Editing a nanobody against a Vibrio UPF0102 protein

The target is UPF0102 protein JCM19241_5880 from Vibrio ishigakensis: MRLLRSKLKLGHNFETKALEYLQGQGLKLIERNFRAKCGEIDLIMLDREEIIFIEVKYRSSEGYGSASEAVTPSKQAKLMKTAQVWLAKNNKSPHHSYFRFDVITVTGSEHQIEWIQNALTEG

The starting nanobody, numbered sequentially rather than by an antibody scheme: QVQLQESGGGLEQAGDSLRLSCAASGLTISRYAMGWFRQAPGKEREFVAYINWNGSRTYYTNSVKGRFTISRDNAKNTVYLQMNSLKPEDTAVYYCARVTAFVVSGPGTSADYWGQGTQVTVSS

A model of the two together, with the target as the first chain:
């Protein structure tokens, strides 16, 4: 329990750093940690008219985190389906909405950022 | 305090190869992403190459893909840029820096601890 709680808190801390960086780049937060039966989305943000569904990966200075995990075809399908659920709940059509998927990785005590825009468009 | 020192620049002919080195002191580069940048006369400094903390991911500006290779030797606290098939448009002062934010397929790269630069000149 204590180790699990520590990992959850660590992930939330890195997610908050990613959020702060993205907000500094002009993105507006819509929602954090959206959950559906089919999956989860870490951050949902707005850049002008475009909705951005964001997977946050991290690696602590001690090597903990999700930064080395690949976004597998199964994970990509779950993200897409979850995004469609979110769009429907917010009265948005996937065919008439501007949206994309990004991956952002936060690494180490200095919170180094690697931001891959349109990370799922070719996969 | 923190210093990045570039070396290995020089005068080359088109088609030649050259290897740049960036030695760090006061900074343990194995914890950080690093990059090479260049500034040609009359132009703004531009991104050339990026390497993440363990070297598992690298990215390059389009004009150097397939010709340049960034690498790191964390034990020597050094980053390298191998420049093959040099062209006159590669003429620039090359800088090494720690990358604090890198955006793939998007705007901007943020970096700090800039070195003093090393001149690369490529004649036809």
């Amino acid at each position: 329990m204590r180790l699990l709680r520590s990992k959850l808190k660590l992930g939330h801390n890195f997610e908050t750093k990613a959020l702060e960086y993205l907000q500094g780049q002009g993105l507006k937060l819509i929602e954090r940690n959206f959950r559906a039966k089919c999956g989860e989305i870490d951050l949902i943000m707005l850049d002008r008219e475009e909705i951005i569904f964001i997977e946050v990966k991290y690696r602590s200075s001690e090597g903990y985190g999700s930064a080395s995990e690949a976004v597998t075809p199964s994970k990509q399908a779950k993200l897409m389906k979850t995004a469609q659920v979110w769009l429907a709940k917010n009265n948005k059509s996937p065919h008439h909405s501007y949206f994309r998927f990004d991956v952002i990785t936060v690494t180490g005590s200095e919170h180094q950022i690697e931001w891959i825009q349109n990370a799922l468009t070719e996969g | 305090q923190v210093q990045l020192q570039e070396s290995g620049g020089g005068l080359e002919q088109a088609g030649d190869s050259l290897r740049l080195s960036c030695a760090a002191s006061g900074l343990t580069i194995s914890r950080y992403a690093m990059g090479w940048f260049r500034q040609a006369p009359g132009k703004e400094r531009e991104f050339v190459a990026y390497i993440n903390w363990n070297g598992s991911r690298t990215y390059y500006t389009n004009s150097v893909k397939g010709r340049f290779t960034i690498s790191r030797d964390n034990a020597k606290n050094t980053v390298y840029l191998q420049m093959n098939s040099l062209k006159p448009e590669d003429t620039a002062v090359y800088y090494c820096a720690r990358v604090t934010a890198f955006v793939v397929s998007g705007p901007g790269t943020s970096a700090d601890y800039w070195g003093q630069g090393t001149q690369v000149t490529v004649s036809s």

All structures and binding outcomes here are computed predictions, not measurements.

The first candidate is S56D+T100W. Binder S56 in CDR2 has no steady contact, while T100 in CDR3 hydrogen-bonds backbone to backbone with target I113. Does this pair make the binder stick better?

Result: No, predicted binding is far worse, and no reliable pose emerges. Either the added charge or the bulky ring could be responsible.

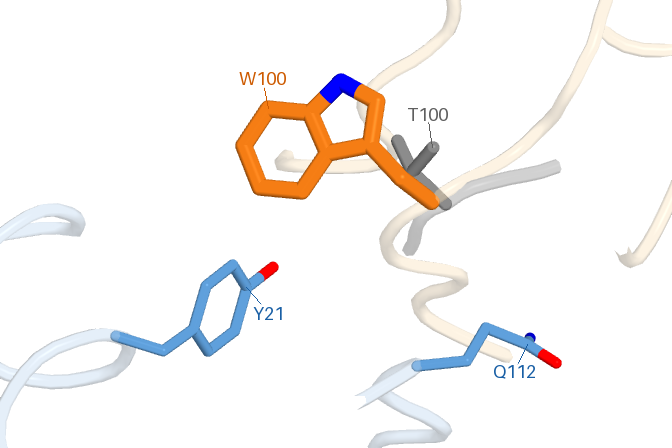
T100W near target Y21 and Q112, with the old side chain gray, the new one orange and target residues blue. Here and below, any dashes link polar atoms that lie close in one sampled model; the text counts only contacts that most of the models share.

In CDR2, W53 rests against target R59, and R57 forms a salt bridge with target E114. Where does W53R+R57Y land relative to the current lead, still the starting design?

Result: Far below it in the prediction, without a dependable pose. Placing arginine beside a target arginine and removing a salt bridge could both hurt.

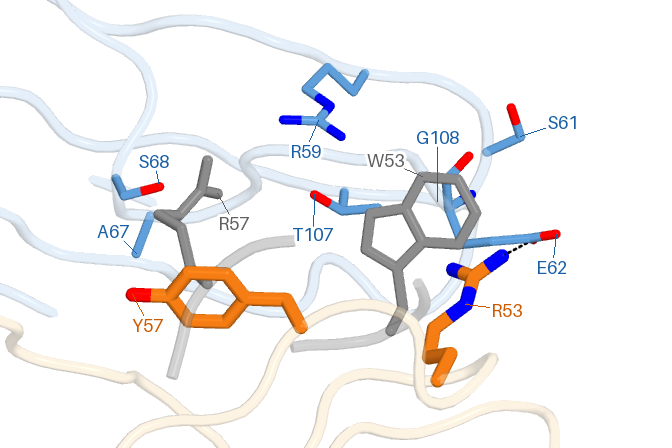
W53R+R57Y near target R59, A67 and T107.

With T100W alone, at the position whose backbone pairs with target I113, would the binder hold on more firmly?

Result: No, it is predicted to hold far less firmly, again with no trustworthy pose. This edit suffices to explain the first candidate's loss. Tryptophan probably crowds a place where the backbones must lie close.

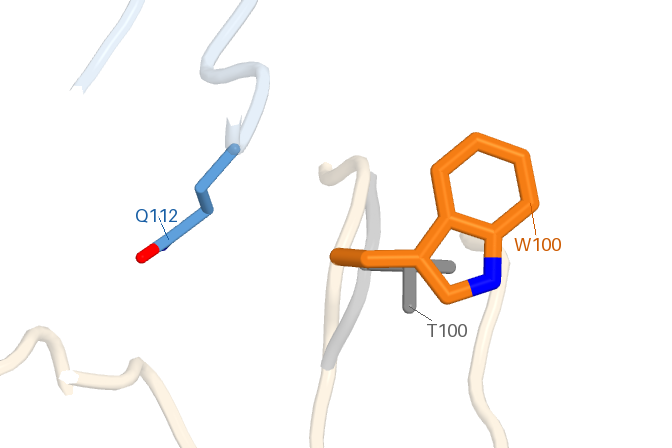
T100W near target Q112.

In CDR3, V104 pairs its backbone with target W115 and leans on I116, while G108 has no steady contact. Does V104N+G108S at least match the current lead?

Result: Yes, it surpasses it by a large predicted margin and becomes the current lead. N104 keeps valine's contacts, packs against target Q117 and hydrogen-bonds to that residue's backbone. S108 only grazes target Q25, and binder Y59 and F102 now meet target I116. Asparagine's amide plausibly secures the strand pairing, though the edits are not separated.

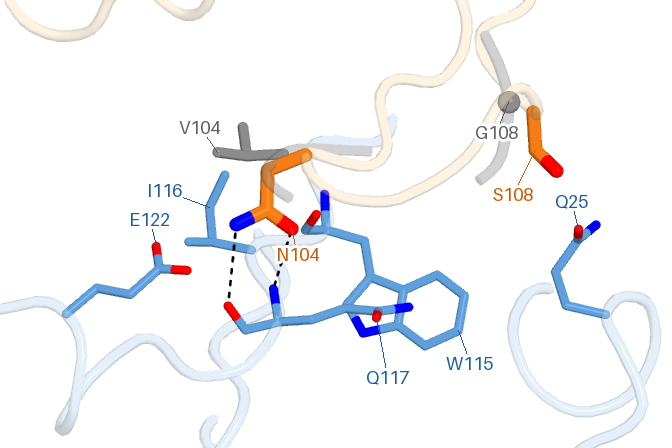
V104N+G108S near target Q25, W115, I116 and Q117.

A33 in CDR1 sits against target Q112, and Y59 in CDR2 against target I116. How is binding affected by A33I+Y59E?

Result: Very negatively, the model predicts, and it finds no convincing pose. Isoleucine may be too large for alanine's space, or glutamate may suit the nonpolar I116 poorly.

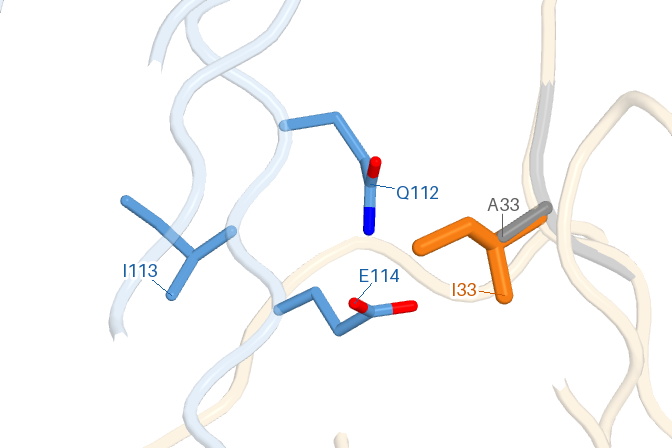
A33I, laid onto the earlier design's pose, near target Q112, I113 and E114.

Binder W53 lies against target R59, while its neighbour N54 makes no lasting contact. Does W53Y+N54S strengthen, weaken or preserve binding?

Result: Strengthens, by this estimate, and both edits pass into the current lead. Y53 still lies against R59, and S54 remains out of steady contact. Either ring can pack against arginine, so the contacts leave the gain unexplained.

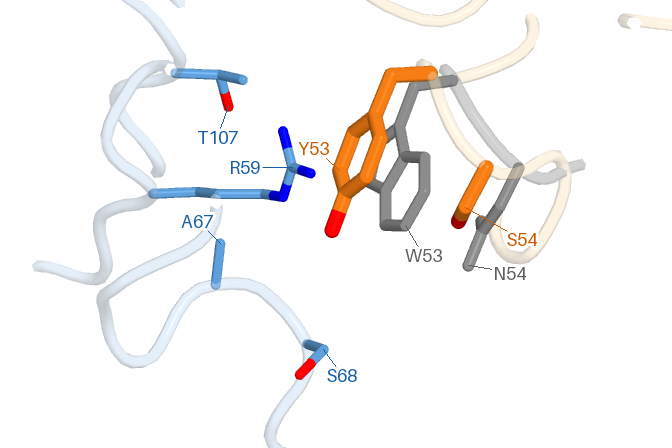
W53Y+N54S near target R59, A67, S68 and T107.

Y32 in CDR1 brushes target E110, and N104 engages target W115, I116 and Q117. Does Y32D+N104G improve the grip?

Result: No, computed binding is far worse. D32 has no steady contact, G104 keeps only the backbone bond to W115, and a salt bridge from binder R98 to target E110 disappears. Glycine has no side chain to pack, and aspartate may repel E110.

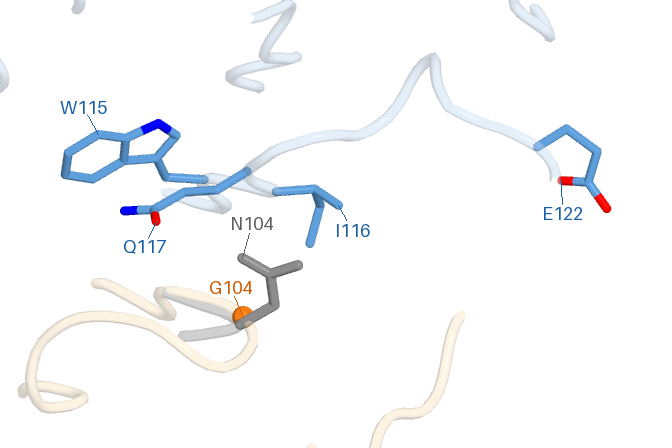
N104G near target W115, I116 and Q117.

N104V+S105N restores valine where asparagine holds target I116 and Q117, and replaces a serine that just reaches Q117. Where does it stand against the current lead?

Result: Far below it, as modelled. V104 makes backbone bonds to target W115 and Q117 and still touches I116, while N105 bonds to Q117's backbone. However, binder Y50 loses its packing against target E114, Y59 leaves I116, and R98 loses its bridge to E110. New local bonds apparently cannot offset a looser fit elsewhere.

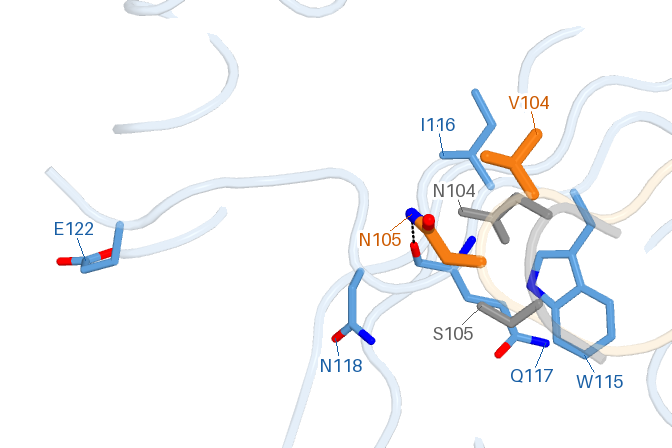
N104V+S105N near target W115, I116, Q117 and N118.

V103 in CDR3 nestles against target W115 and Q117. Would V103L give a firmer hold?

Result: No, the expected hold is far weaker. Leucine touches the same residues, but the binder shifts position. Shorter, beta-branched valine favors a strand conformation and probably fits more snugly.

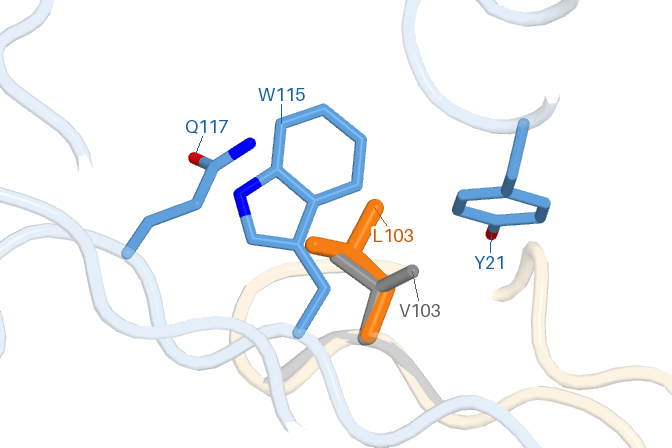
V103L near target Y21, W115 and Q117.

R57Q+N104V alters both the salt bridge partner of target E114 and the asparagine bonded to target Q117's backbone. Is this candidate at least as good as the current lead?

Result: No, it falls far short in the prediction, with no reliable pose. Losing the charge and the amide together may weaken separate anchors.

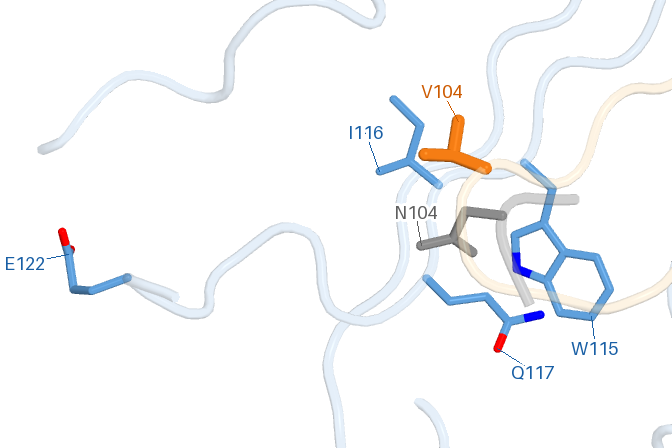
N104V near target W115, I116 and Q117.

Y50 in CDR2 packs against and hydrogen-bonds to target E114, while S105 lightly touches target Q117. What does Y50D+S105G do to binding?

Result: The predicted effect is strongly negative, and no credible pose is found. Aspartate would put negative charge near E114, and glycine might loosen CDR3.

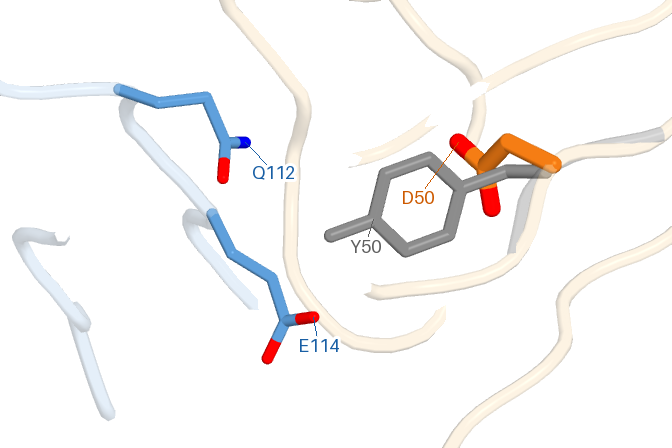
Y50D, laid onto the earlier design's pose, near target Q112 and E114.

Binder Y53 rests on target R59, and binder Y59 on target I116. Is binding stronger, weaker or unchanged with Y53N+Y59F?

Result: About unchanged, by this estimate, and the current lead stays. N53 hydrogen-bonds to target R59 and the backbone of S61, while F59 keeps the I116 contact. Binder R31 also meets target S61, and S105 bonds to Q117. Polar bonds may substitute for ring packing at position 53, and the hydroxyl at 59 seems dispensable.

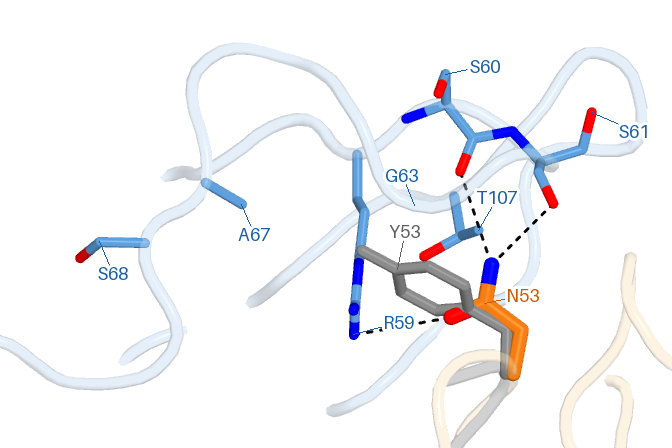
Y53N near target R59, S60 and S61.

R57Q on its own replaces the arginine that packs and pairs with target E114. Does the binder stick better?

Result: No, predicted binding is worse. Q57 lies against target E69 instead, and a new bond from binder S105 to target Q117 does not compensate. The lost salt bridge is the likely cost. The steeper fall with R57Q+N104V suggests that N104 matters too.

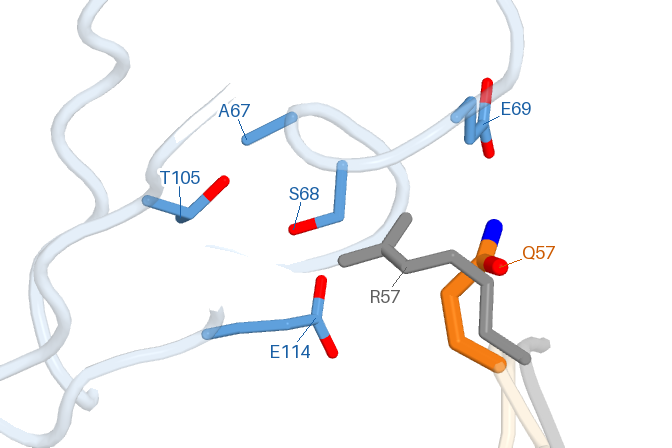
R57Q near target E69 and E114.

N52 in CDR2 skims target E114, and S108 skims target Q25. Where does N52K+S108N fall relative to the current lead?

Result: Below it, according to the model. K52 forms a salt bridge with E114, and N108 still only grazes Q25. Binder Y32 and Y53 also gain hydrogen bonds to target E110 and R59, respectively. These contacts do not explain the decline, though lysine might compete with binder R57 for E114.

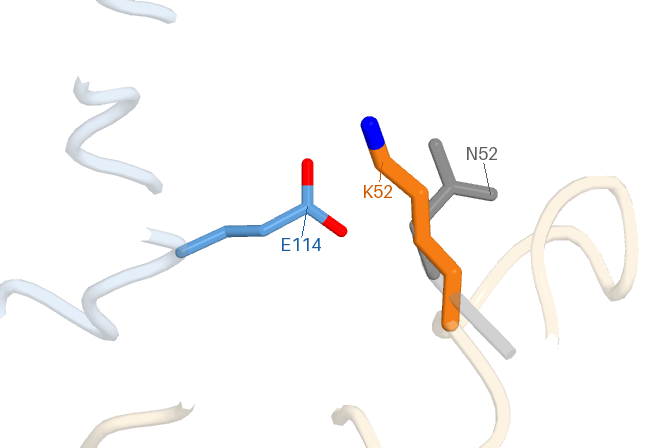
N52K near target E114.

S105 in CDR3 makes only slight contact with target Q117. With S105D, would the binder hold more firmly?

Result: Yes, it is predicted to hold more firmly, and this candidate becomes the current lead. D105 itself still only brushes Q117. The Y32 and Y53 hydrogen bonds appear again, but they also accompanied the previous decline, so the cause of the gain is unclear.

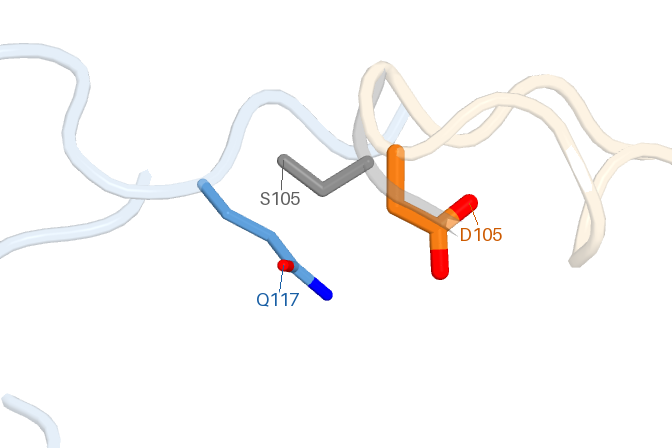
S105D near target Q117.

The best design overall carries W53Y+N54S+V104N+S105D+G108S, and is predicted to bind far better than the start, with a confidently modelled interface: QVQLQESGGGLEQAGDSLRLSCAASGLTISRYAMGWFRQAPGKEREFVAYINYSGSRTYYTNSVKGRFTISRDNAKNTVYLQMNSLKPEDTAVYYCARVTAFVNDGPSTSADYWGQGTQVTVSS

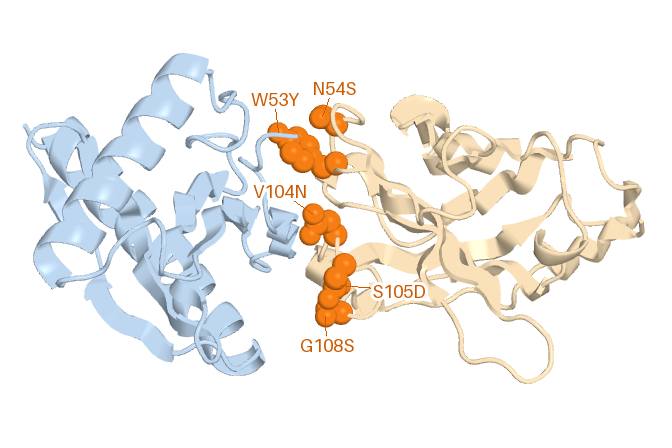
The final complex, with the target pale blue, the binder pale orange and side chains that differ from the start as orange spheres.

What does this target want from a binder? The predictions favor a CDR3 whose backbone pairs with the target strand at I113 and W115. Along it, they favor compact T100, A101 against target Y21, F102 against E114 and I116, valine at 103, and asparagine at 104 reaching Q117's backbone. Aspartate is preferred to serine at 105.

Around that strand, the favored design meets target E114 with Y50 and positively charged R57, I116 with an aromatic ring at 59, E110 with Y32 and R98, and Q112 with small A33. Facing target R59, binder position 53 appears to accept tyrosine or asparagine.

The predictions argue against tryptophan at 100, leucine at 103 and removing the charge at 57. On evidence from paired edits only, they also discourage replacing N104, putting acids at 32, 50 or 59, and adding lysine at 52. Extra contacts alone do not guarantee better predicted binding.